An arginine on a helix of the bacterial methylated-DNA--protein-cysteine methyltransferase, a DNA repair protein, is the most distinctive residue of this binding site. Its neighbours are leucines, a valine, a phenylalanine and further basic residues, with loops close by. The starting design is a helical minibinder of 64 residues.

Target sequence: MEQAFRGRVFETVLGPVALFCDSGEKGLKKLVFLEEGGGRGNAFSSDAPLLKEAEKQLLEYLAGKRIRFDLPLLPEGRPFQQRVWEALLGIPFGETRSYKDIALALGQPGASRAVGNANGRNPLPIFIPCHRVIAADGSLGGYSGGLLRKVFFLRLEKSRT

Starting binder sequence: MSEAVRELLRAQRAGNLPEQLARFALERVIPGIDLRDAKVTPEQLDRALEVYDELEAEVRRALQ

All structures and binding effects described here come from calculation, with none measured in an experiment. Each design is made from, and compared with, the best one so far, called the baseline. Mutations are always in the binder.

At the start, the binder's second helix lies against target V13, L147, L148, V151 and F152. Its third helix reaches target L140, K158 and the central arginine, R155, and the loop between these helices touches target L140 and L148.

What happens with V40S/Y52R/E56A?

Prediction: The design is expected to be a much weaker binder, and it has no reliable bound position. In the baseline, loop residue V40 rests on target L140, while Y52 and E56 of the third helix meet target R155 through packing and a salt bridge. Removing an acid and adding an arginine beside R155 could cause repulsion, but the loss cannot be assigned to any one of the three mutations. The baseline stays.

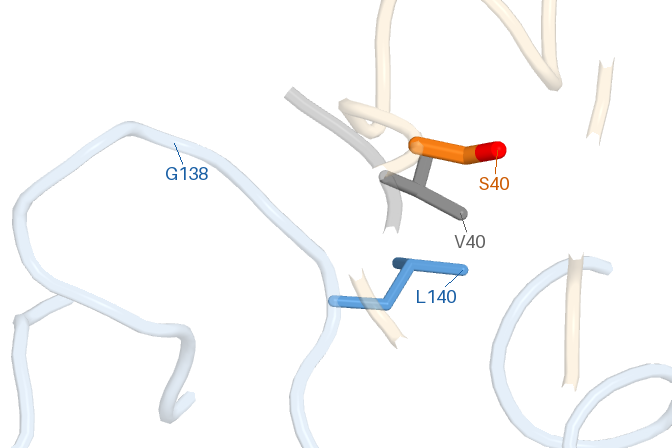
V40S is shown near target G138 and L140, with the old side chain in gray, the new one in orange and target residues in blue. These views use one predicted model apiece and draw its polar contacts as dashes; the discussion ignores those that don't recur across predictions.

How does E19Y, in the second helix, fare?

Prediction: This is a poorer predicted binder. The original glutamate lies against target L148, whereas the tyrosine version cannot be placed on the target with confidence. A rigid aromatic ring may be too bulky here, although there are no dependable new contacts to confirm it. E19 is retained.

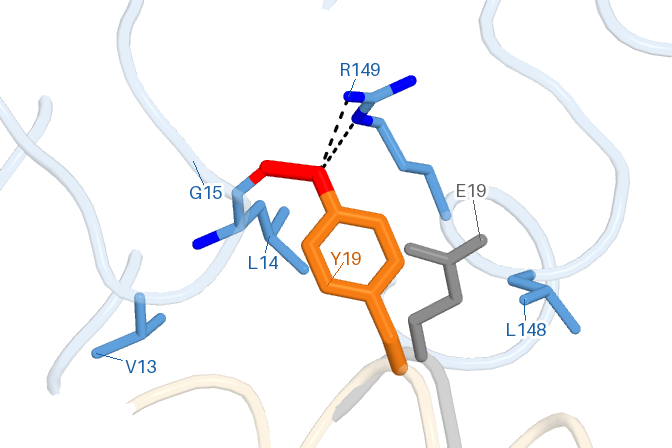
E19Y is shown with target V13, L14, G15, L148 and R149.

What does L26H do?

Prediction: The modelled interface deteriorates sharply. L26, further along the second helix, sits against target L147 and V151, and with histidine the binding arrangement becomes uncertain. A polar ring is probably a poor partner for these hydrocarbon side chains, which offer it no hydrogen bonds. The leucine stays.

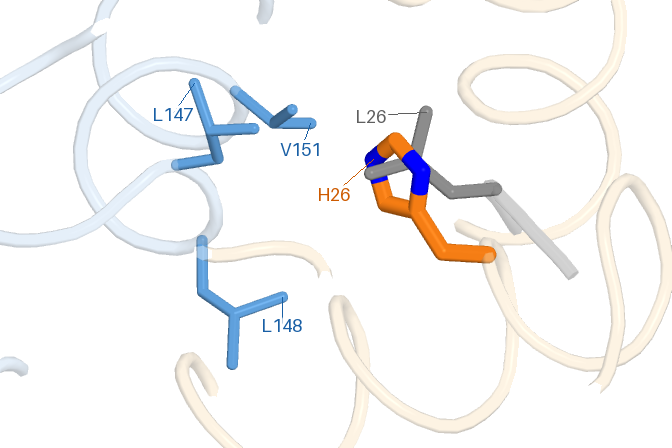
L26H is shown with target L147, L148 and V151.

What follows from L49F, in the third helix?

Prediction: The design is expected to be a much stronger binder. Leucine packs against target R155, while phenylalanine also reaches V151, L154 and K158. The larger ring seems to fill space between hydrophobic residues and the long carbon stems of the basic ones.

Elsewhere, binder E19 gains contact with target R149 and binder A38 forms a backbone hydrogen bond with target G142, though binder L26 loses touch with V151. L49F joins the baseline.

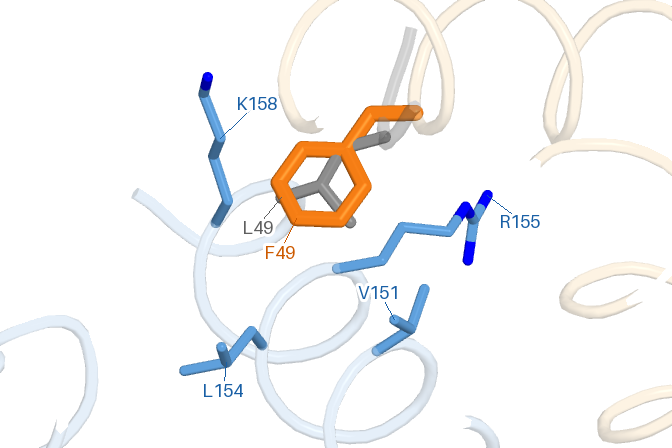
L49F is shown with target V151, L154, R155 and K158.

What is the effect of N16P, in the loop before the second helix?

Prediction: The modelled interface improves. Asparagine has no lasting contact with the target, but proline settles against target L14. Its ring supplies a nonpolar surface and restricts the backbone, and either property could help. Binder E19, L26 and V40 also pick up packing with target L148, V151 and L140, respectively, while binder P42 leaves target S139. N16P is carried forward.

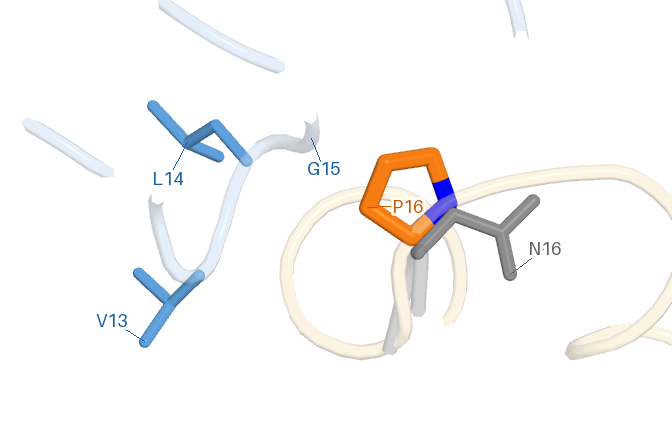
N16P is shown with target V13, L14 and G15.

What does V40S do by itself?

Prediction: The modelled interface is about as good as before. Valine's packing on target L140 gives way to backbone hydrogen bonding with target S139, and binder A38 gains a backbone hydrogen bond to target G141. These may offset the lost packing. The result points toward Y52R, E56A or their combination as the trouble in the earlier triple mutant, although the baseline has since changed. V40 is kept.

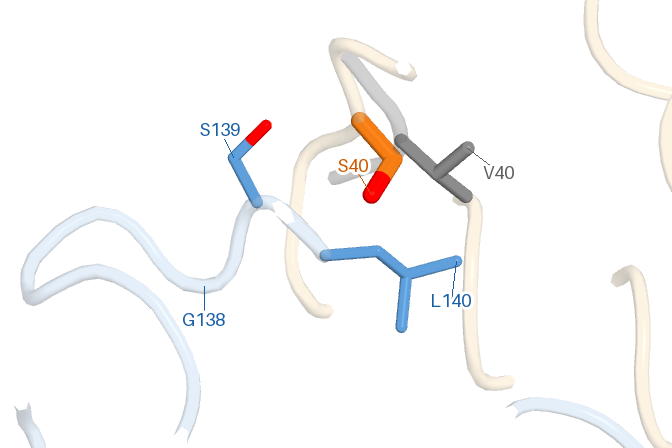
V40S is shown with target G138, S139 and L140.

How does E19Q compare with the baseline?

Prediction: It is expected to be a weaker binder. E19 now lies against target L148 and R149 and forms a salt bridge with the latter. Glutamine keeps that packing, adds contact with target L14 and hydrogen bonds to its backbone, but cannot make the salt bridge. A neutral yet polar amide may be a poor compromise among leucines, though the contacts alone do not settle the cause. The mutation is dropped.

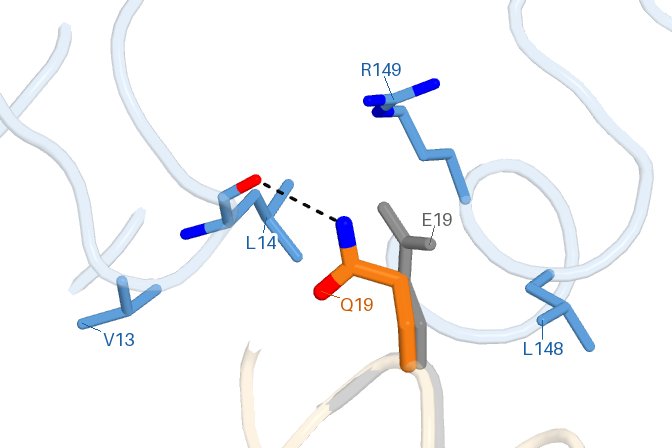
E19Q is shown with target V13, L14, L148 and R149.

What comes of L45N, in the third helix?

Prediction: The result is a far poorer predicted binder. Both leucine and asparagine touch target L140, so the difference presumably lies in the quality of that contact. Asparagine offers less nonpolar surface, and its amide gives up favorable interactions with water when pressed against a leucine. L45 remains.

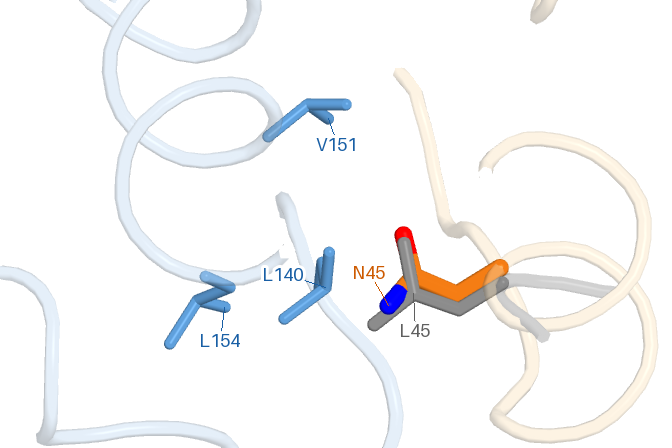
L45N is shown with target L140, V151 and L154.

What happens with A38I, in the loop between the second and third helices?

Prediction: The modelled interface deteriorates greatly. Alanine only grazes target L147, whereas isoleucine packs against L147 and L140 and makes a backbone hydrogen bond with L140. However, binder A22 and L35 lose contact with target L148, and binder L26 loses target V151. The larger side chain may wedge the binder away from the target helix, so that a local gain costs packing elsewhere. Alanine is retained.

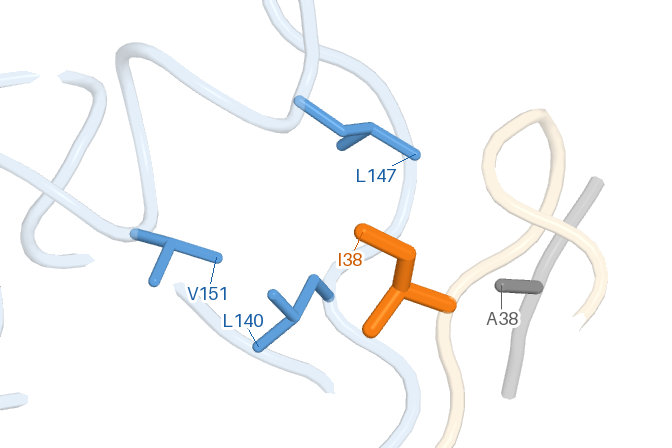
A38I is shown with target L140, L147 and V151.

How does the combination A4V/D46E/A48T fare?

Prediction: It is a better predicted binder. Position 4, in the first helix, makes no persistent target contact with either side chain. In the third helix, E46 preserves the salt bridge that D46 made to target K158, and T48 brushes target V151, where alanine had no regular contact. Binder P42 regains target S139, while binder V40 loses its packing on target L140.

The longer acid or the extra contact might help, but no mutation is tested alone, so none can take the credit. All three enter the baseline.

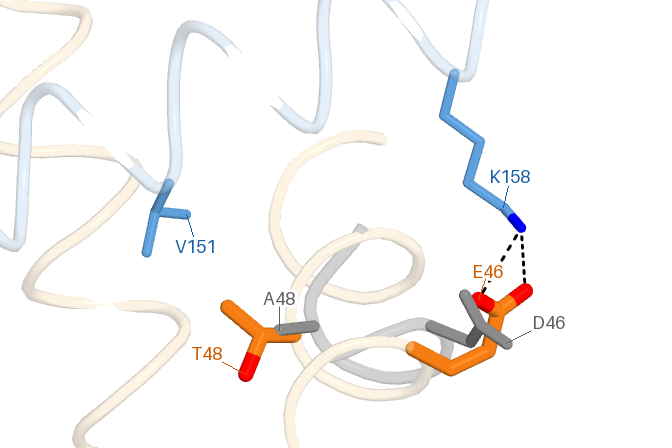
D46E and A48T are shown with target V151 and K158.

What is the effect of P16S?

Prediction: The design is expected to be a much weaker binder. Proline's contact with target L14 disappears, and serine finds no stable replacement. Binder P18 also loses L14 and binder E19 loses its packing on target R149, although V40 returns to target L140. Since asparagine also does worse here than proline, the rigid, nonpolar ring probably helps seat the start of the second helix. P16 stays.

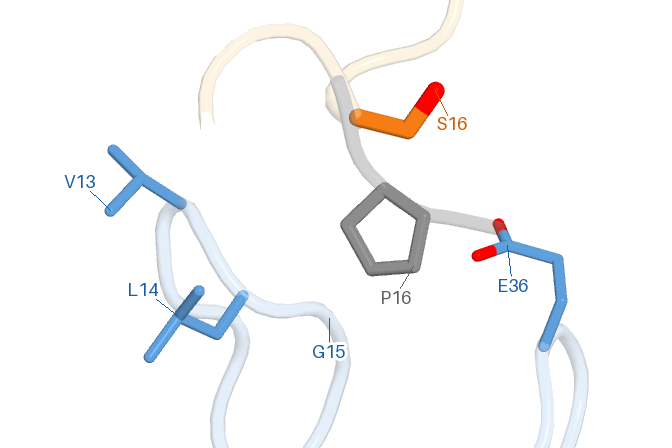
P16S is shown with target V13, L14, G15 and E36.

What does L35F do in the loop after the second helix?

Prediction: The design is expected to bind about as well as the baseline. Leucine and phenylalanine both rest against target L148. There appears to be room for the ring, but unlike F49 it finds no new partners. The baseline keeps L35.

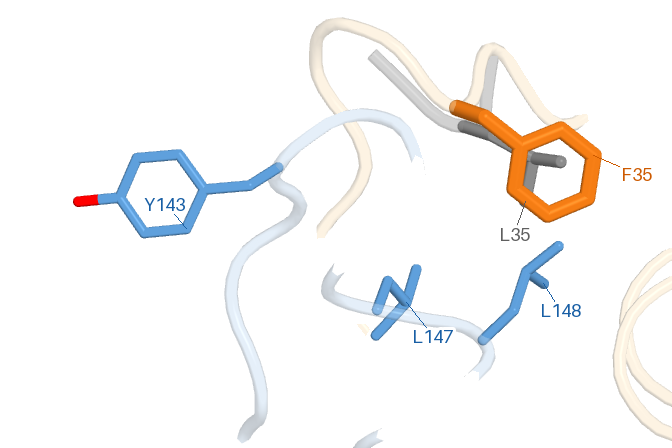
L35F is shown with target Y143, L147 and L148.

How does Y52H, in the third helix, turn out?

Prediction: This is a much poorer predicted binder. Histidine still lies against target R155, as tyrosine does, so no lost partner explains the drop. Tyrosine's larger, electron-rich ring is plausibly the better surface for a positively charged arginine. That would also fit the earlier loss with the triple mutant containing Y52R. Y52 is kept.

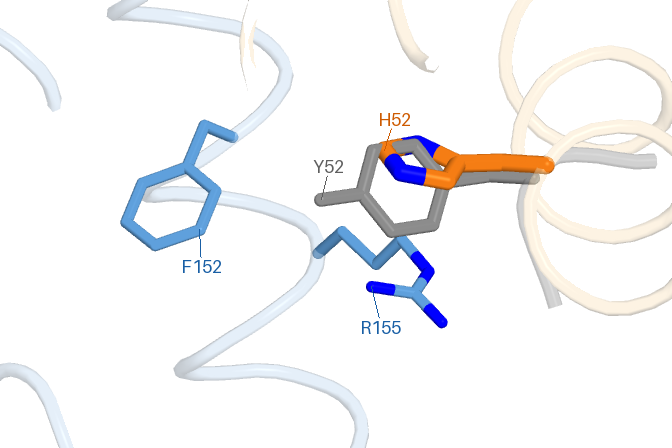
Y52H is shown with target F152 and R155.

What follows from E19L?

Prediction: The modelled interface holds roughly steady. Leucine gives up the salt bridge to target R149 but keeps the packing on L148 and R149 and adds L14. Binder V40 regains packing on target L140, and binder P42 loses target S139.

The salt bridge is therefore dispensable in the model. Hydrophobic packing may compensate for it in a way that glutamine's polar tip cannot, with leucine also avoiding the bulk of tyrosine. With no clear gain, E19 remains.

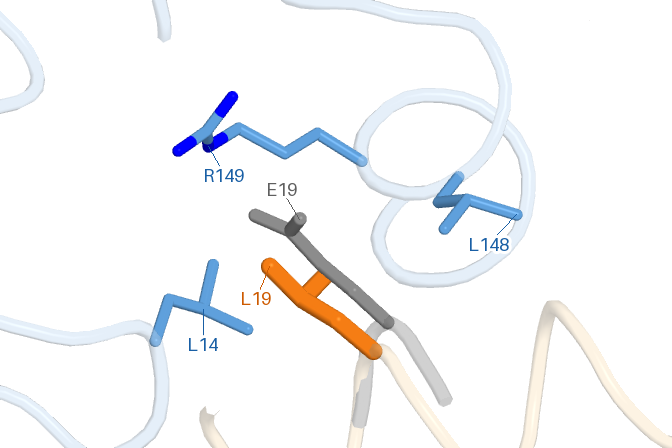
E19L is shown with target L14, L148 and R149.

What happens with V40T?

Prediction: Expected binding is essentially unchanged. In this baseline, V40 makes a backbone hydrogen bond with target L140, while threonine only skims the target loop from D137 to L140. Binder L35 and A38 gain packing on target L147, and binder P42 loses target S139. As with serine, the loop seems able to adjust to a small polar residue. The mutation is not adopted.

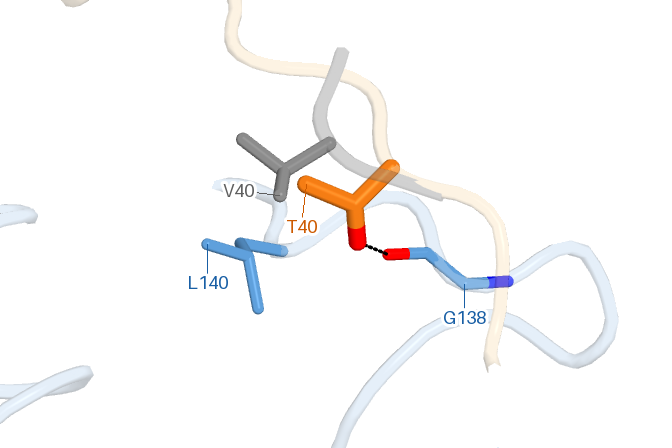
V40T is shown with target G138 and L140.

How does D53N, in the third helix, compare?

Prediction: It is a comparable predicted binder. Aspartate's salt bridge with target R155 becomes a hydrogen bond from asparagine. A neutral partner may suffice because binder E56 can still supply a negative charge nearby. D53 stays.

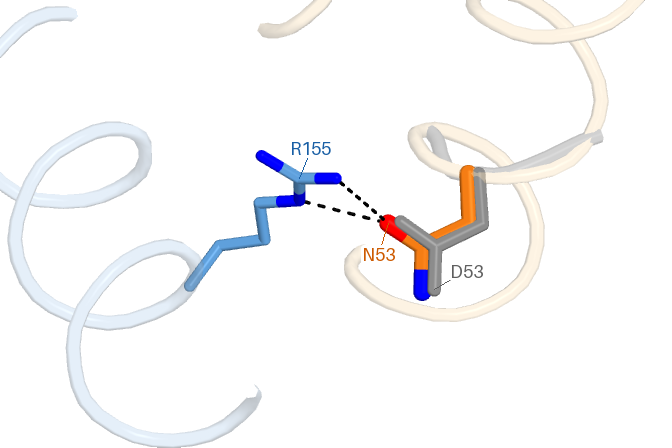
D53N is shown with target R155.

The best design overall carries A4V/N16P/D46E/A48T/L49F. It has a confidently modelled interface and is expected to be a much stronger binder than the starting design.

Final binder sequence: MSEVVRELLRAQRAGPLPEQLARFALERVIPGIDLRDAKVTPEQLERTFEVYDELEAEVRRALQ

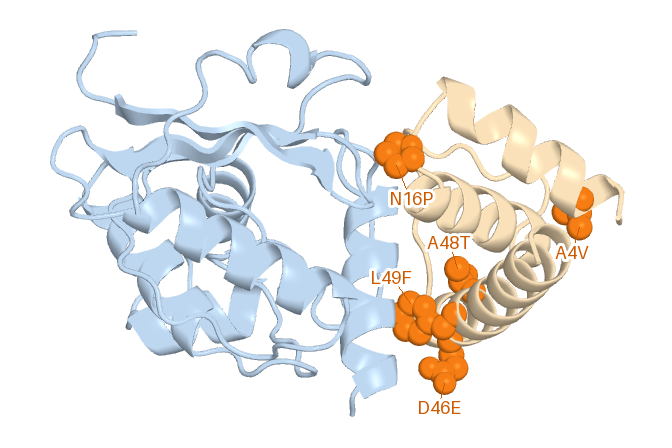
The whole final complex is shown with the target in pale blue, the binder in pale orange and the side chains that differ from the start as orange spheres.

For this target, the predictions favor nonpolar packing bordered by acidic residues. Around target R155, they favor aromatic side chains: binder F49, which also reaches target L154 and K158, and binder Y52. Binder D53 and E56 pair with R155 and binder E46 with K158, although position 53 also accepts asparagine.

On the hydrophobic surface, the models prefer leucine at binder positions 26 and 45, against target L147 and L140, and proline at 16, against target L14. Binder P18, A22 and R23 add packing but are untested. Position 19 accepts glutamate or leucine, 35 leucine or phenylalanine, and 40 valine, serine or threonine.

The predictions argue against polar replacements at binder positions 16, 26 and 45, tyrosine or glutamine at 19, histidine at 52, and isoleucine at 38, where a small side chain appears to let the surrounding interface close.